The target is a DUF7344 domain-containing protein from unclassified Halobacteriales.

Target sequence: MTEGPAGLPEDVIEDLVADEGCRAVLSHLAAREDPATVDDLARALAAREAGVPEDAVADEAVTTHREALFQRHLPKLTPTGVVEYDSLLCTVALDTDDERLRSRLQPFLVGTPAIRPRP

Starting antibody Fv, numbered sequentially along each chain: VH: EVQLVESGGGLVQPGRSLRLSCAASGFDFFTRSMHWARQVPGKGLEWVSGISGRRSTTEYADSVKGRFAMSRDNAKNSLYLEMNSLRTEDTALYYCAKGAPQTVGGFGGGLDVWGQGTTVTVSS VL: DIQMTQSPSSLSASVGDRVTITCRASQSIIDFLSWYQQKPGKAPKLLINSANDLQSGVPPWFSGSGSGTDFTLTISSLQPEDFATYYCQQLYSPPTTFGQGTKVEIK

Predicted starting complex, target first:
């Protein structure tokens, strides 16, 4: 009936996973135990788009994806409660206890080469 | 009522250490980011460090990175700043501050509640 | 680090005057800017989030505008209680940084 203690409505989960940008963010966060900085996310997304390692990403591409995070992805994600964003630390963390969301992300974790941990 | 009370300031010599504390009340401490900011007498504000509520992730201004260590004790509603290798330029009034809540449509906010500050003087 | 530059550094004005304070970022910060008021001997008080979103309890003669690199705080009719130093803060990229402040004094 409500999305609070029981987690998110299923149609919200489906909508977020269907959005390529939100899915990429969620997949990156799901692979981590710690919050990610927005800079880390931006670099990961830029690397995925360009098909290069994160250390080879142009600064301009990182800036473009950072803007996309703030203008499109985070505004869609934060109202749903699936992520926690801290504006002063510029970090994002997955709200990790919704097993349905994690299950829906599993197919995309394997097929997302741009979201690879840096050594 | 939300309250933040800093303590632990004082006069210390360069190279020494000092530990600041901040006692918090009136809100769900563990859900909020907490921050230290400082103000050099006669000058402006500088953010020093912050710690997230959920995962206790810390960030530091470059001027203090490697020398200061921030922590929180959610059971005691307390915030701490360990200041090591103090320099004369660390002399300031140190404020404890609470990050604004993340609400629906309230994405991205500043420091909405501040303490009165505790003075740190680093002098030979 | 993103540099925040405020103008002017100080100004004198009379009660009832329209006061404008500007803040320029060294790179785009979209609208991730907060404004603070600080009276002597007191802690800062948050006035505005997200460039133009007035906080609860802030008088209606305060307003904020701008996006990108150029931002303005406007006091449409200065009141006696508004004599203070004002700071902007960017929240776009760590470390979060403040402008150097603008002191507003009464004539």
């Amino acid at each position: 009936m409500t999305e609070g203690p029981a987690g998110l409505p299923e149609d919200v989960i489906e909508d977020l996973v269907a959005d390529e940008g939100c899915r990429a963010v969620l997949s990156h966060l799901a692979a981590r135990e710690d919050p990610a900085t927005v800079d880390d996310l931006a670099r990961a997304l830029a690397a995925r788009e360009a098909g290069v390692p994160e250390d080879a990403v142009a600064d301009e591409a990182v800036t473009t994806h950072r803007e996309a995070l703030f203008q499109r992805h985070l505004p869609k994600l934060t109202p749903t409660g699936v992520v926690e964003y801290d504006s002063l630390l510029c970090t994002v963390a997955l709200d990790t206890d919704d097993e349905r969301l994690r299950s829906r992300l599993q197919p995309f974790l394997v097929g997302t080469p741009a979201i690879r941990p840096r050594p | 009522e939300v309250q933040l009370v800093e303590s632990g300031g004082g006069l210390v010599q360069p190279g020494r250490s000092l530990r600041l504390s901040c006692a918090a009340s009136g809100f769900d401490f563990f859900t909020r980011s907490m921050h230290w900011a400082r103000q050099v007498p006669g000058k402006g504000l500088e953010w020093v460090s912050g710690i997230s509520g959920r995962r206790s992730t810390t960030e530091y201004a470059d001027s203090v990175k490697g020398r200061f260590a921030m922590s929180r004790d959610n059971a005691k509603n307390s915030l701490y700043l360990e200041m090591n290798s103090l320099r004369t330029e660390d002399t300031a009034l140190y404020y404890c501050a609470k990050g604004a809540p993340q609400t629906v449509g309230g994405f991205g906010g500043g420091l909405d509640v501040w303490g009165q500050g505790t003075t740190v003087t680093v002098s030979s | 680090d993103i540099q925040m530059t405020q103008s002017p550094s100080s100004l004198s004005a009379s009660v009832g005057d329209r006061v404008t304070i500007t803040c320029r970022a060294s790179q785009s910060i979209i609208d991730f800017l907060s404004w603070y008021q600080q009276k002597p001997g007191k802690a800062p008080k948050l006035l505005i989030n997200s460039a133009n979103d007035l906080q609860s309890g802030v008088p209606p003669w305060f307003s904020g505008s701008g996006s990108g690199t150029d931002f303005t705080l406007t006091i449409s009719s200065l009141q006696p209680e508004d004599f203070a130093t004002y700071y902007c803060q960017q929240l776009y990229s760590p470390p979060t940084t403040f402008g150097q402040g603008t002191k507003v004094e009464i004539k």

Every structure and binding change here is a computer prediction, not a laboratory observation.

## Variant 1: heavy 33

We begin in CDR-H1, swapping heavy serine 33 to leucine. The serine hydrogen bonds to the target's Asp86.

The result is a predicted loss, so the starting design remains the current lead. No reliable pose emerges, but leucine's side chain cannot hydrogen bond, and it probably sets greasy bulk beside a charged group.

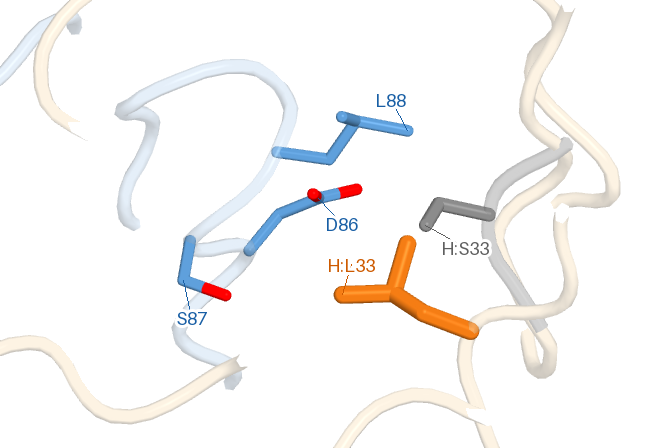
Heavy serine 33 to leucine near target Asp86, Ser87 and Leu88, with the old side chain gray, the new one orange and target residues blue. The close-ups each come from a single predicted structure, whose polar contacts are dashed; some don't hold up in repeat predictions, and the text doesn't count them.

## Variant 2: heavy 33 and 52, light 92

Now we combine heavy serine 33 to arginine, heavy serine 52 to leucine and light tyrosine 92 to lysine. Heavy Ser33 bonds to target Asp86, while heavy Ser52 grazes Asp86 and Leu89. Light Tyr92 rests against target Arg66 and Phe70, its backbone hydrogen bonding to Arg66.

This variant is predicted to bind more weakly. Its placement is uncertain, and we cannot single out a swap. One possibility is that lysine trades useful aromatic packing for a positive charge beside Arg66.

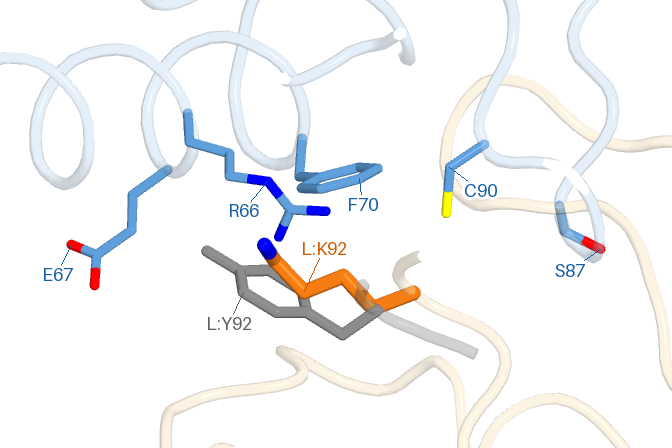
Light tyrosine 92 to lysine, laid onto the earlier pose near target Arg66, Glu67 and Phe70.

## Variant 3: heavy 50

In CDR-H2, we take heavy glycine 50 to alanine. The glycine only brushes target Leu89.

Even this small addition is expected to reduce affinity. Without a dependable pose, we can only guess that space is tight or that the backbone needs glycine's freedom.

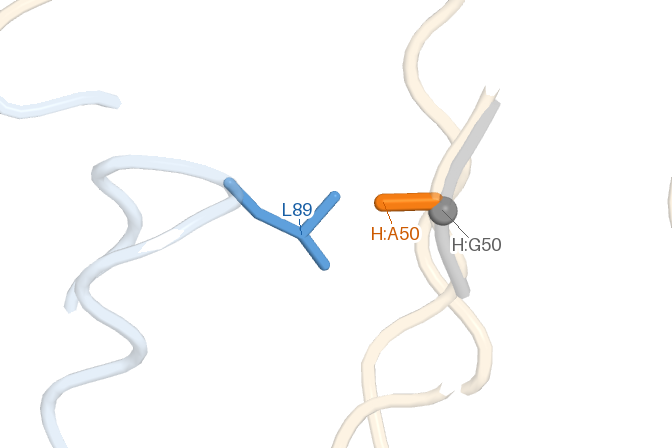
Heavy glycine 50 to alanine, laid onto the earlier pose beside target Leu89.

## Variant 4: heavy 33 and 54

Here heavy serine 33 to arginine comes with heavy arginine 54 to lysine. The serine bonds to target Asp86, and the original arginine forms salt bridges with Glu84 and Asp95.

We get a predicted loss and no settled pose. Positive charges might seem ideal for this acidic patch, but arginine may be too long for position 33, and lysine lacks arginine's broad bonding group at 54. Either could be responsible.

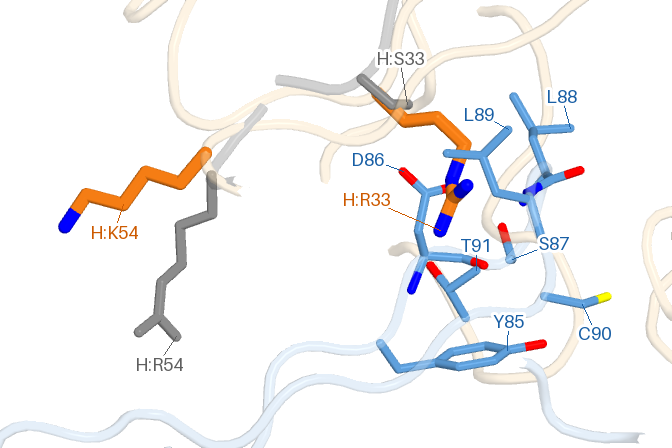
Heavy arginine 54 to lysine and serine 33 to arginine, laid onto the earlier pose near target Tyr85 through Thr91.

## Variant 5: heavy 50

Next comes heavy glycine 50 to serine, at that same faint contact with target Leu89.

Binding is predicted to be weaker, and the pose is unresolved. Since small polar and nonpolar replacements both fare poorly, the trouble is probably having a side chain here at all.

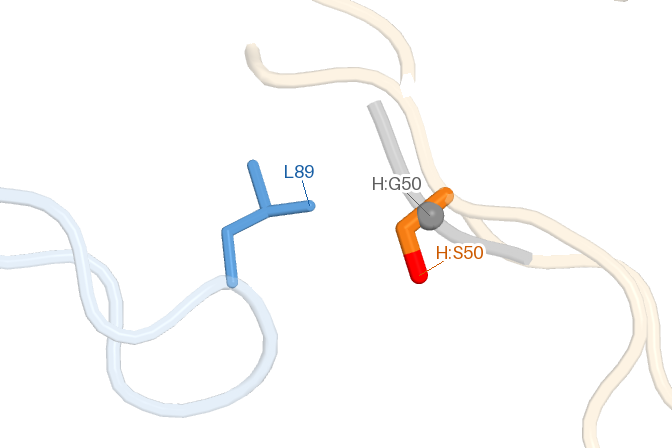
Heavy glycine 50 to serine beside target Leu89.

## Variant 6: heavy 34 and 104

Let's pair heavy methionine 34 to isoleucine, in CDR-H1, with heavy valine 104 to proline, in CDR-H3. The methionine has no lasting contact with the target, and the valine just skims Pro79.

The pair brings a predicted gain and becomes the current lead. Neither new residue touches the target consistently. Elsewhere, heavy Arg54 gains packing against target Asp95, and light Ile30 lets go of Phe70. These contacts do not explain the gain. Proline might stiffen its loop, or isoleucine might improve internal packing.

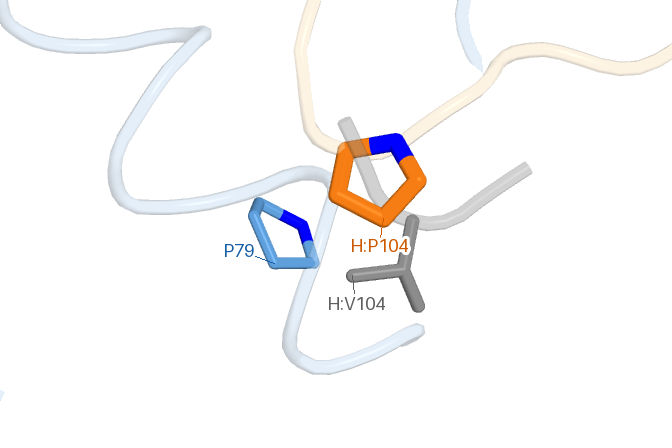
Heavy valine 104 to proline near target Pro79.

## Variant 7: heavy 33

On this new background, we swap heavy serine 33 to lysine, replacing the hydroxyl that bonds to target Asp86.

The predicted loss is large, with no trustworthy pose. Lysine could pair with aspartate in principle, but every longer residue tried here appears in a less favorable design. Fit seems to matter more than opposite charge.

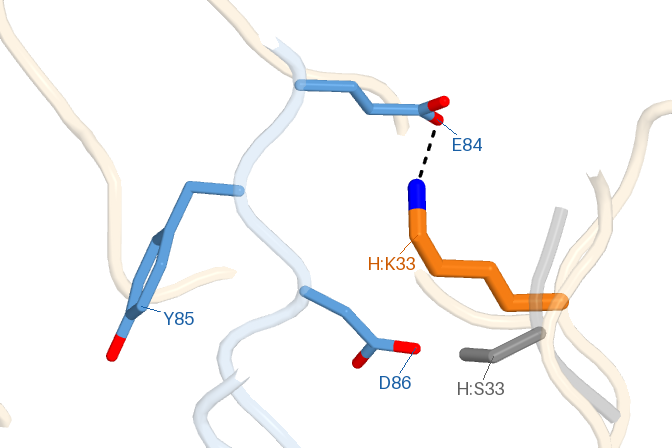
Heavy serine 33 to lysine near target Glu84, Tyr85 and Asp86.

## Variant 8: heavy 54 and 110

Consider heavy arginine 54 to threonine together with heavy glycine 110 to serine. The arginine lies against target Asp95 and forms a salt bridge with it. The glycine, in CDR-H3, lightly touches Ser87 and Leu88.

Together they are expected to reduce affinity, and the arrangement is unclear. Short, neutral threonine cannot preserve the salt bridge, a plausible cause, though the added serine may contribute.

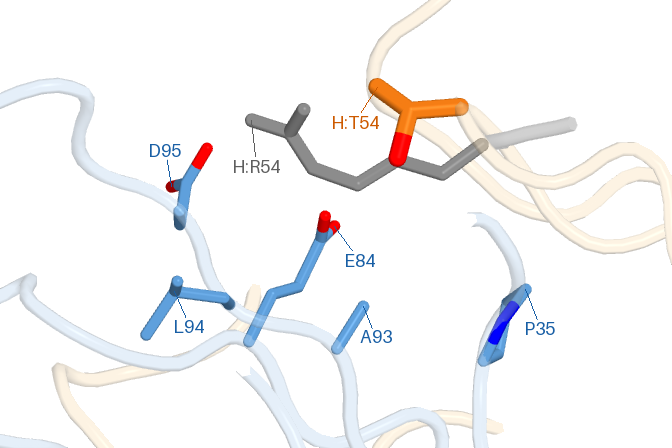
Heavy arginine 54 to threonine, laid onto the earlier pose near target Pro35, Glu84 and Asp95.

## Variant 9: heavy 57, light 96

We turn to heavy threonine 57 to arginine and light threonine 96 to asparagine. The heavy threonine, in CDR-H2, grazes target Pro35 and Leu89. The light one, in CDR-L3, sits against Leu88.

This variant is predicted to bind much more weakly. No firm pose guides us, but both swaps bring more polar groups toward nonpolar target residues, which may be costly.

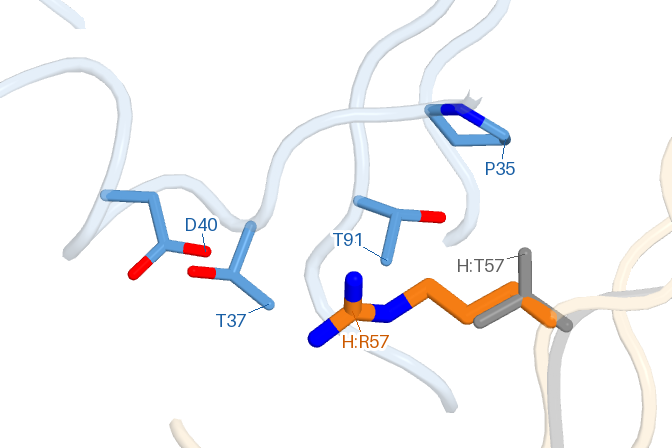
Heavy threonine 57 to arginine near target Pro35, Thr37, Asp40 and Thr91.

## Variant 10: heavy 57, light 96

At the same positions, we try heavy threonine 57 to isoleucine and light threonine 96 to tyrosine. Again, the old residues graze target Pro35 and Leu89 and lean on Leu88, respectively.

A large predicted loss follows, with the pose undetermined. Both pairs replace light Thr96, so its compact shape may suit Leu88. Neither pair isolates that effect.

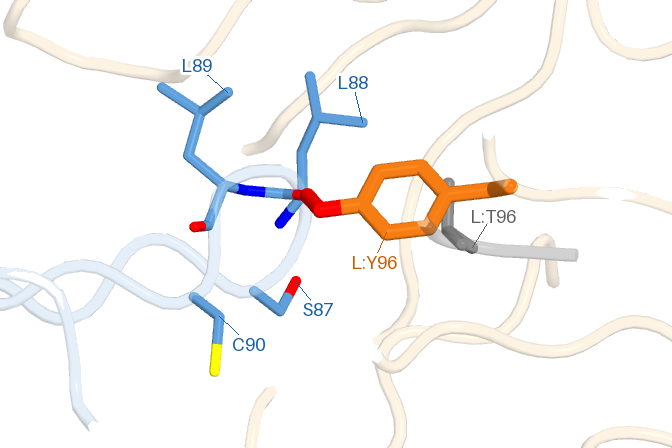
Light threonine 96 to tyrosine near target Ser87, Leu88, Leu89 and Cys90.

## Variant 11: heavy 109

Back in CDR-H3, we swap heavy glycine 109 to serine. The glycine's backbone hydrogen bonds to Ser87, in a target loop.

This is expected to enhance affinity greatly, and the variant takes over as the current lead. The backbone bond survives, while nearby heavy Phe107 gains contact with target Phe70 and releases Thr78. Serine adds no new bond to the target, so its benefit may come from restricting the loop to a shape suited to binding.

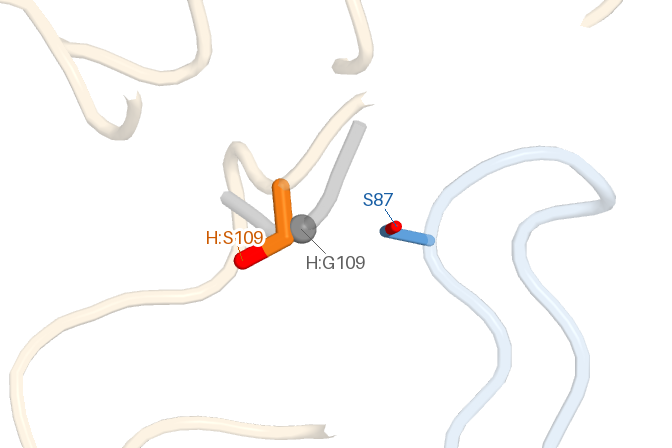
Heavy glycine 109 to serine beside target Ser87.

## Variant 12: heavy 109

Staying here, we change heavy serine 109 to threonine, at the same backbone bond to target Ser87.

Predicted binding is essentially unchanged, so we keep serine. Threonine retains the backbone bond and adds a side-chain hydrogen bond to Ser87. An extra bond need not help, perhaps because its partners must give up bonds to water. Either residue could restrain the loop.

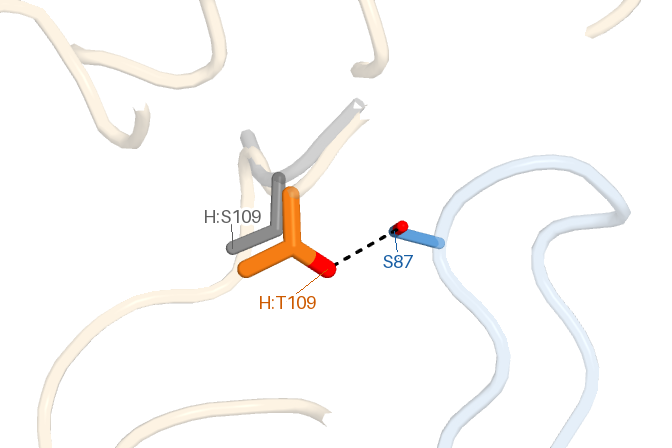
Heavy serine 109 to threonine beside target Ser87.

## Variant 13: heavy 57 and 107, light 32

Now take heavy threonine 57 to tyrosine, heavy phenylalanine 107 to leucine and light phenylalanine 32 to leucine. The threonine currently rests on target Pro35. Heavy Phe107 covers target Phe70, Leu74, Pro75 and Tyr85, and light Phe32, in CDR-L1, also meets Phe70.

The combination is predicted to bind more tightly and becomes the current lead. Heavy Tyr57 lies against target Leu89 and Thr91, and both leucines keep their predecessors' partners. Light Ile30 gains packing with target Glu67, Phe70 and Gln71. Meanwhile, heavy Glu59 leaves Leu89, and light Tyr92 loses a hydrogen bond to Arg66 but keeps its backbone one.

The smaller leucines may let the antibody settle against the target's helical surface while tyrosine extends its coverage. We cannot divide the credit.

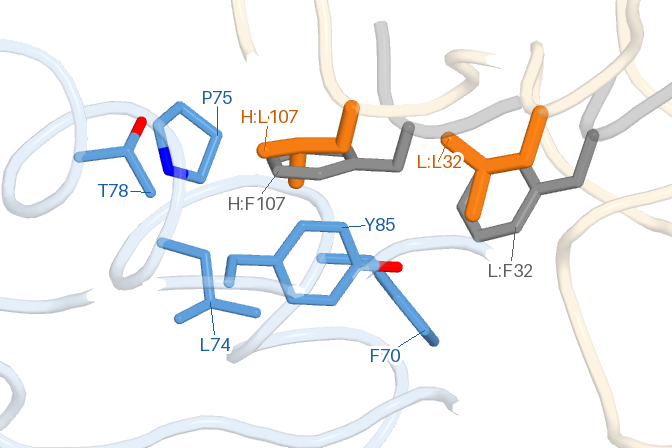
Heavy phenylalanine 107 to leucine and light phenylalanine 32 to leucine near target Phe70, Leu74, Pro75, Thr78 and Tyr85.

## Variant 14: heavy 108 and 111, light 30

We combine heavy glycine 108 to aspartate, heavy leucine 111 to methionine and light isoleucine 30 to leucine. The glycine has no persistent target contact. Heavy Leu111 touches target Leu88, and light Ile30 touches Glu67, Phe70 and Gln71.

The outcome is a predicted loss, and the current lead stands. Methionine and leucine keep the same partners, aspartate only brushes target Ser87, and heavy Tyr57 loses Leu89. That lost packing, or a poorly paired charge in CDR-H3, may be the cost.

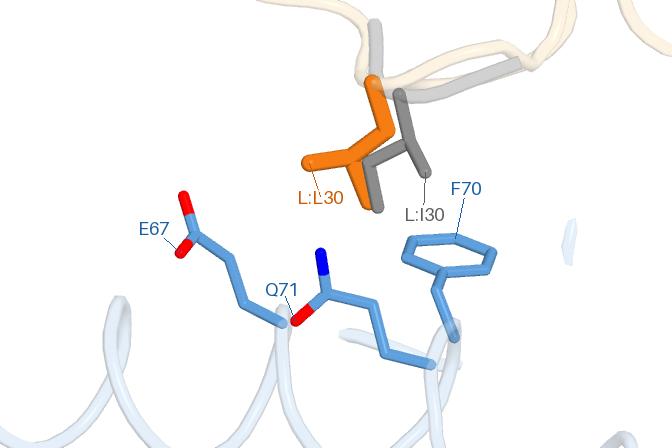
Light isoleucine 30 to leucine near target Glu67, Phe70 and Gln71.

## What this target wants

The best design is variant 13, with a confidently modelled interface and a large predicted gain over the start. It carries heavy Ile34, Tyr57, Pro104, Leu107 and Ser109, plus light Leu32.

Final sequence: VH: EVQLVESGGGLVQPGRSLRLSCAASGFDFFTRSIHWARQVPGKGLEWVSGISGRRSYTEYADSVKGRFAMSRDNAKNSLYLEMNSLRTEDTALYYCAKGAPQTPGGLGSGLDVWGQGTTVTVSS VL: DIQMTQSPSSLSASVGDRVTITCRASQSIIDLLSWYQQKPGKAPKLLINSANDLQSGVPPWFSGSGSGTDFTLTISSLQPEDFATYYCQQLYSPPTTFGQGTKVEIK

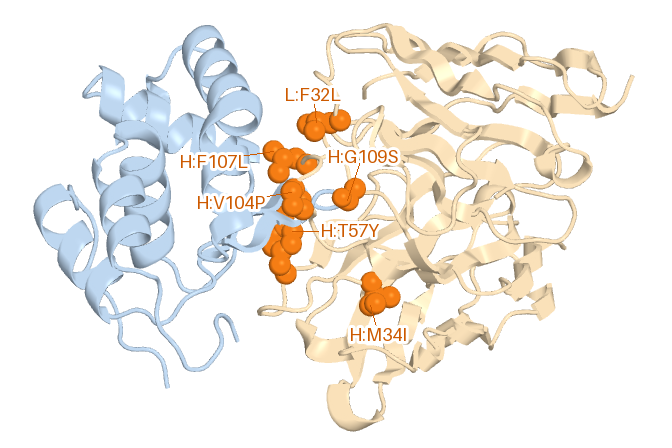
The final complex, with the target pale blue, the antibody pale orange and side chains that differ from the start as orange spheres.

The predictions favor nonpolar packing in two regions. Around the target's helical Phe70, heavy Leu107 and light Ile30, Leu32 and Tyr92 supply it, and leucine suffices at heavy 107 and light 32. Around target Leu88 through Thr91, it comes from heavy His35, Tyr57 and Leu111 and light Leu91 and Pro94.

They also favor well-fitted polar contacts: a small hydroxyl at heavy 33 for target Asp86, arginine at heavy 54 for Asp95, and serine or threonine at heavy 109, whose backbone bonds to Ser87. Heavy Arg55 bonds to the backbone of target Glu33, though it is never varied.

Finally, the predictions argue against long side chains at heavy 33, even positive ones, and against replacing heavy Gly50. Replacing heavy Arg54 or light Thr96 also looks risky, although that evidence comes only from combined swaps.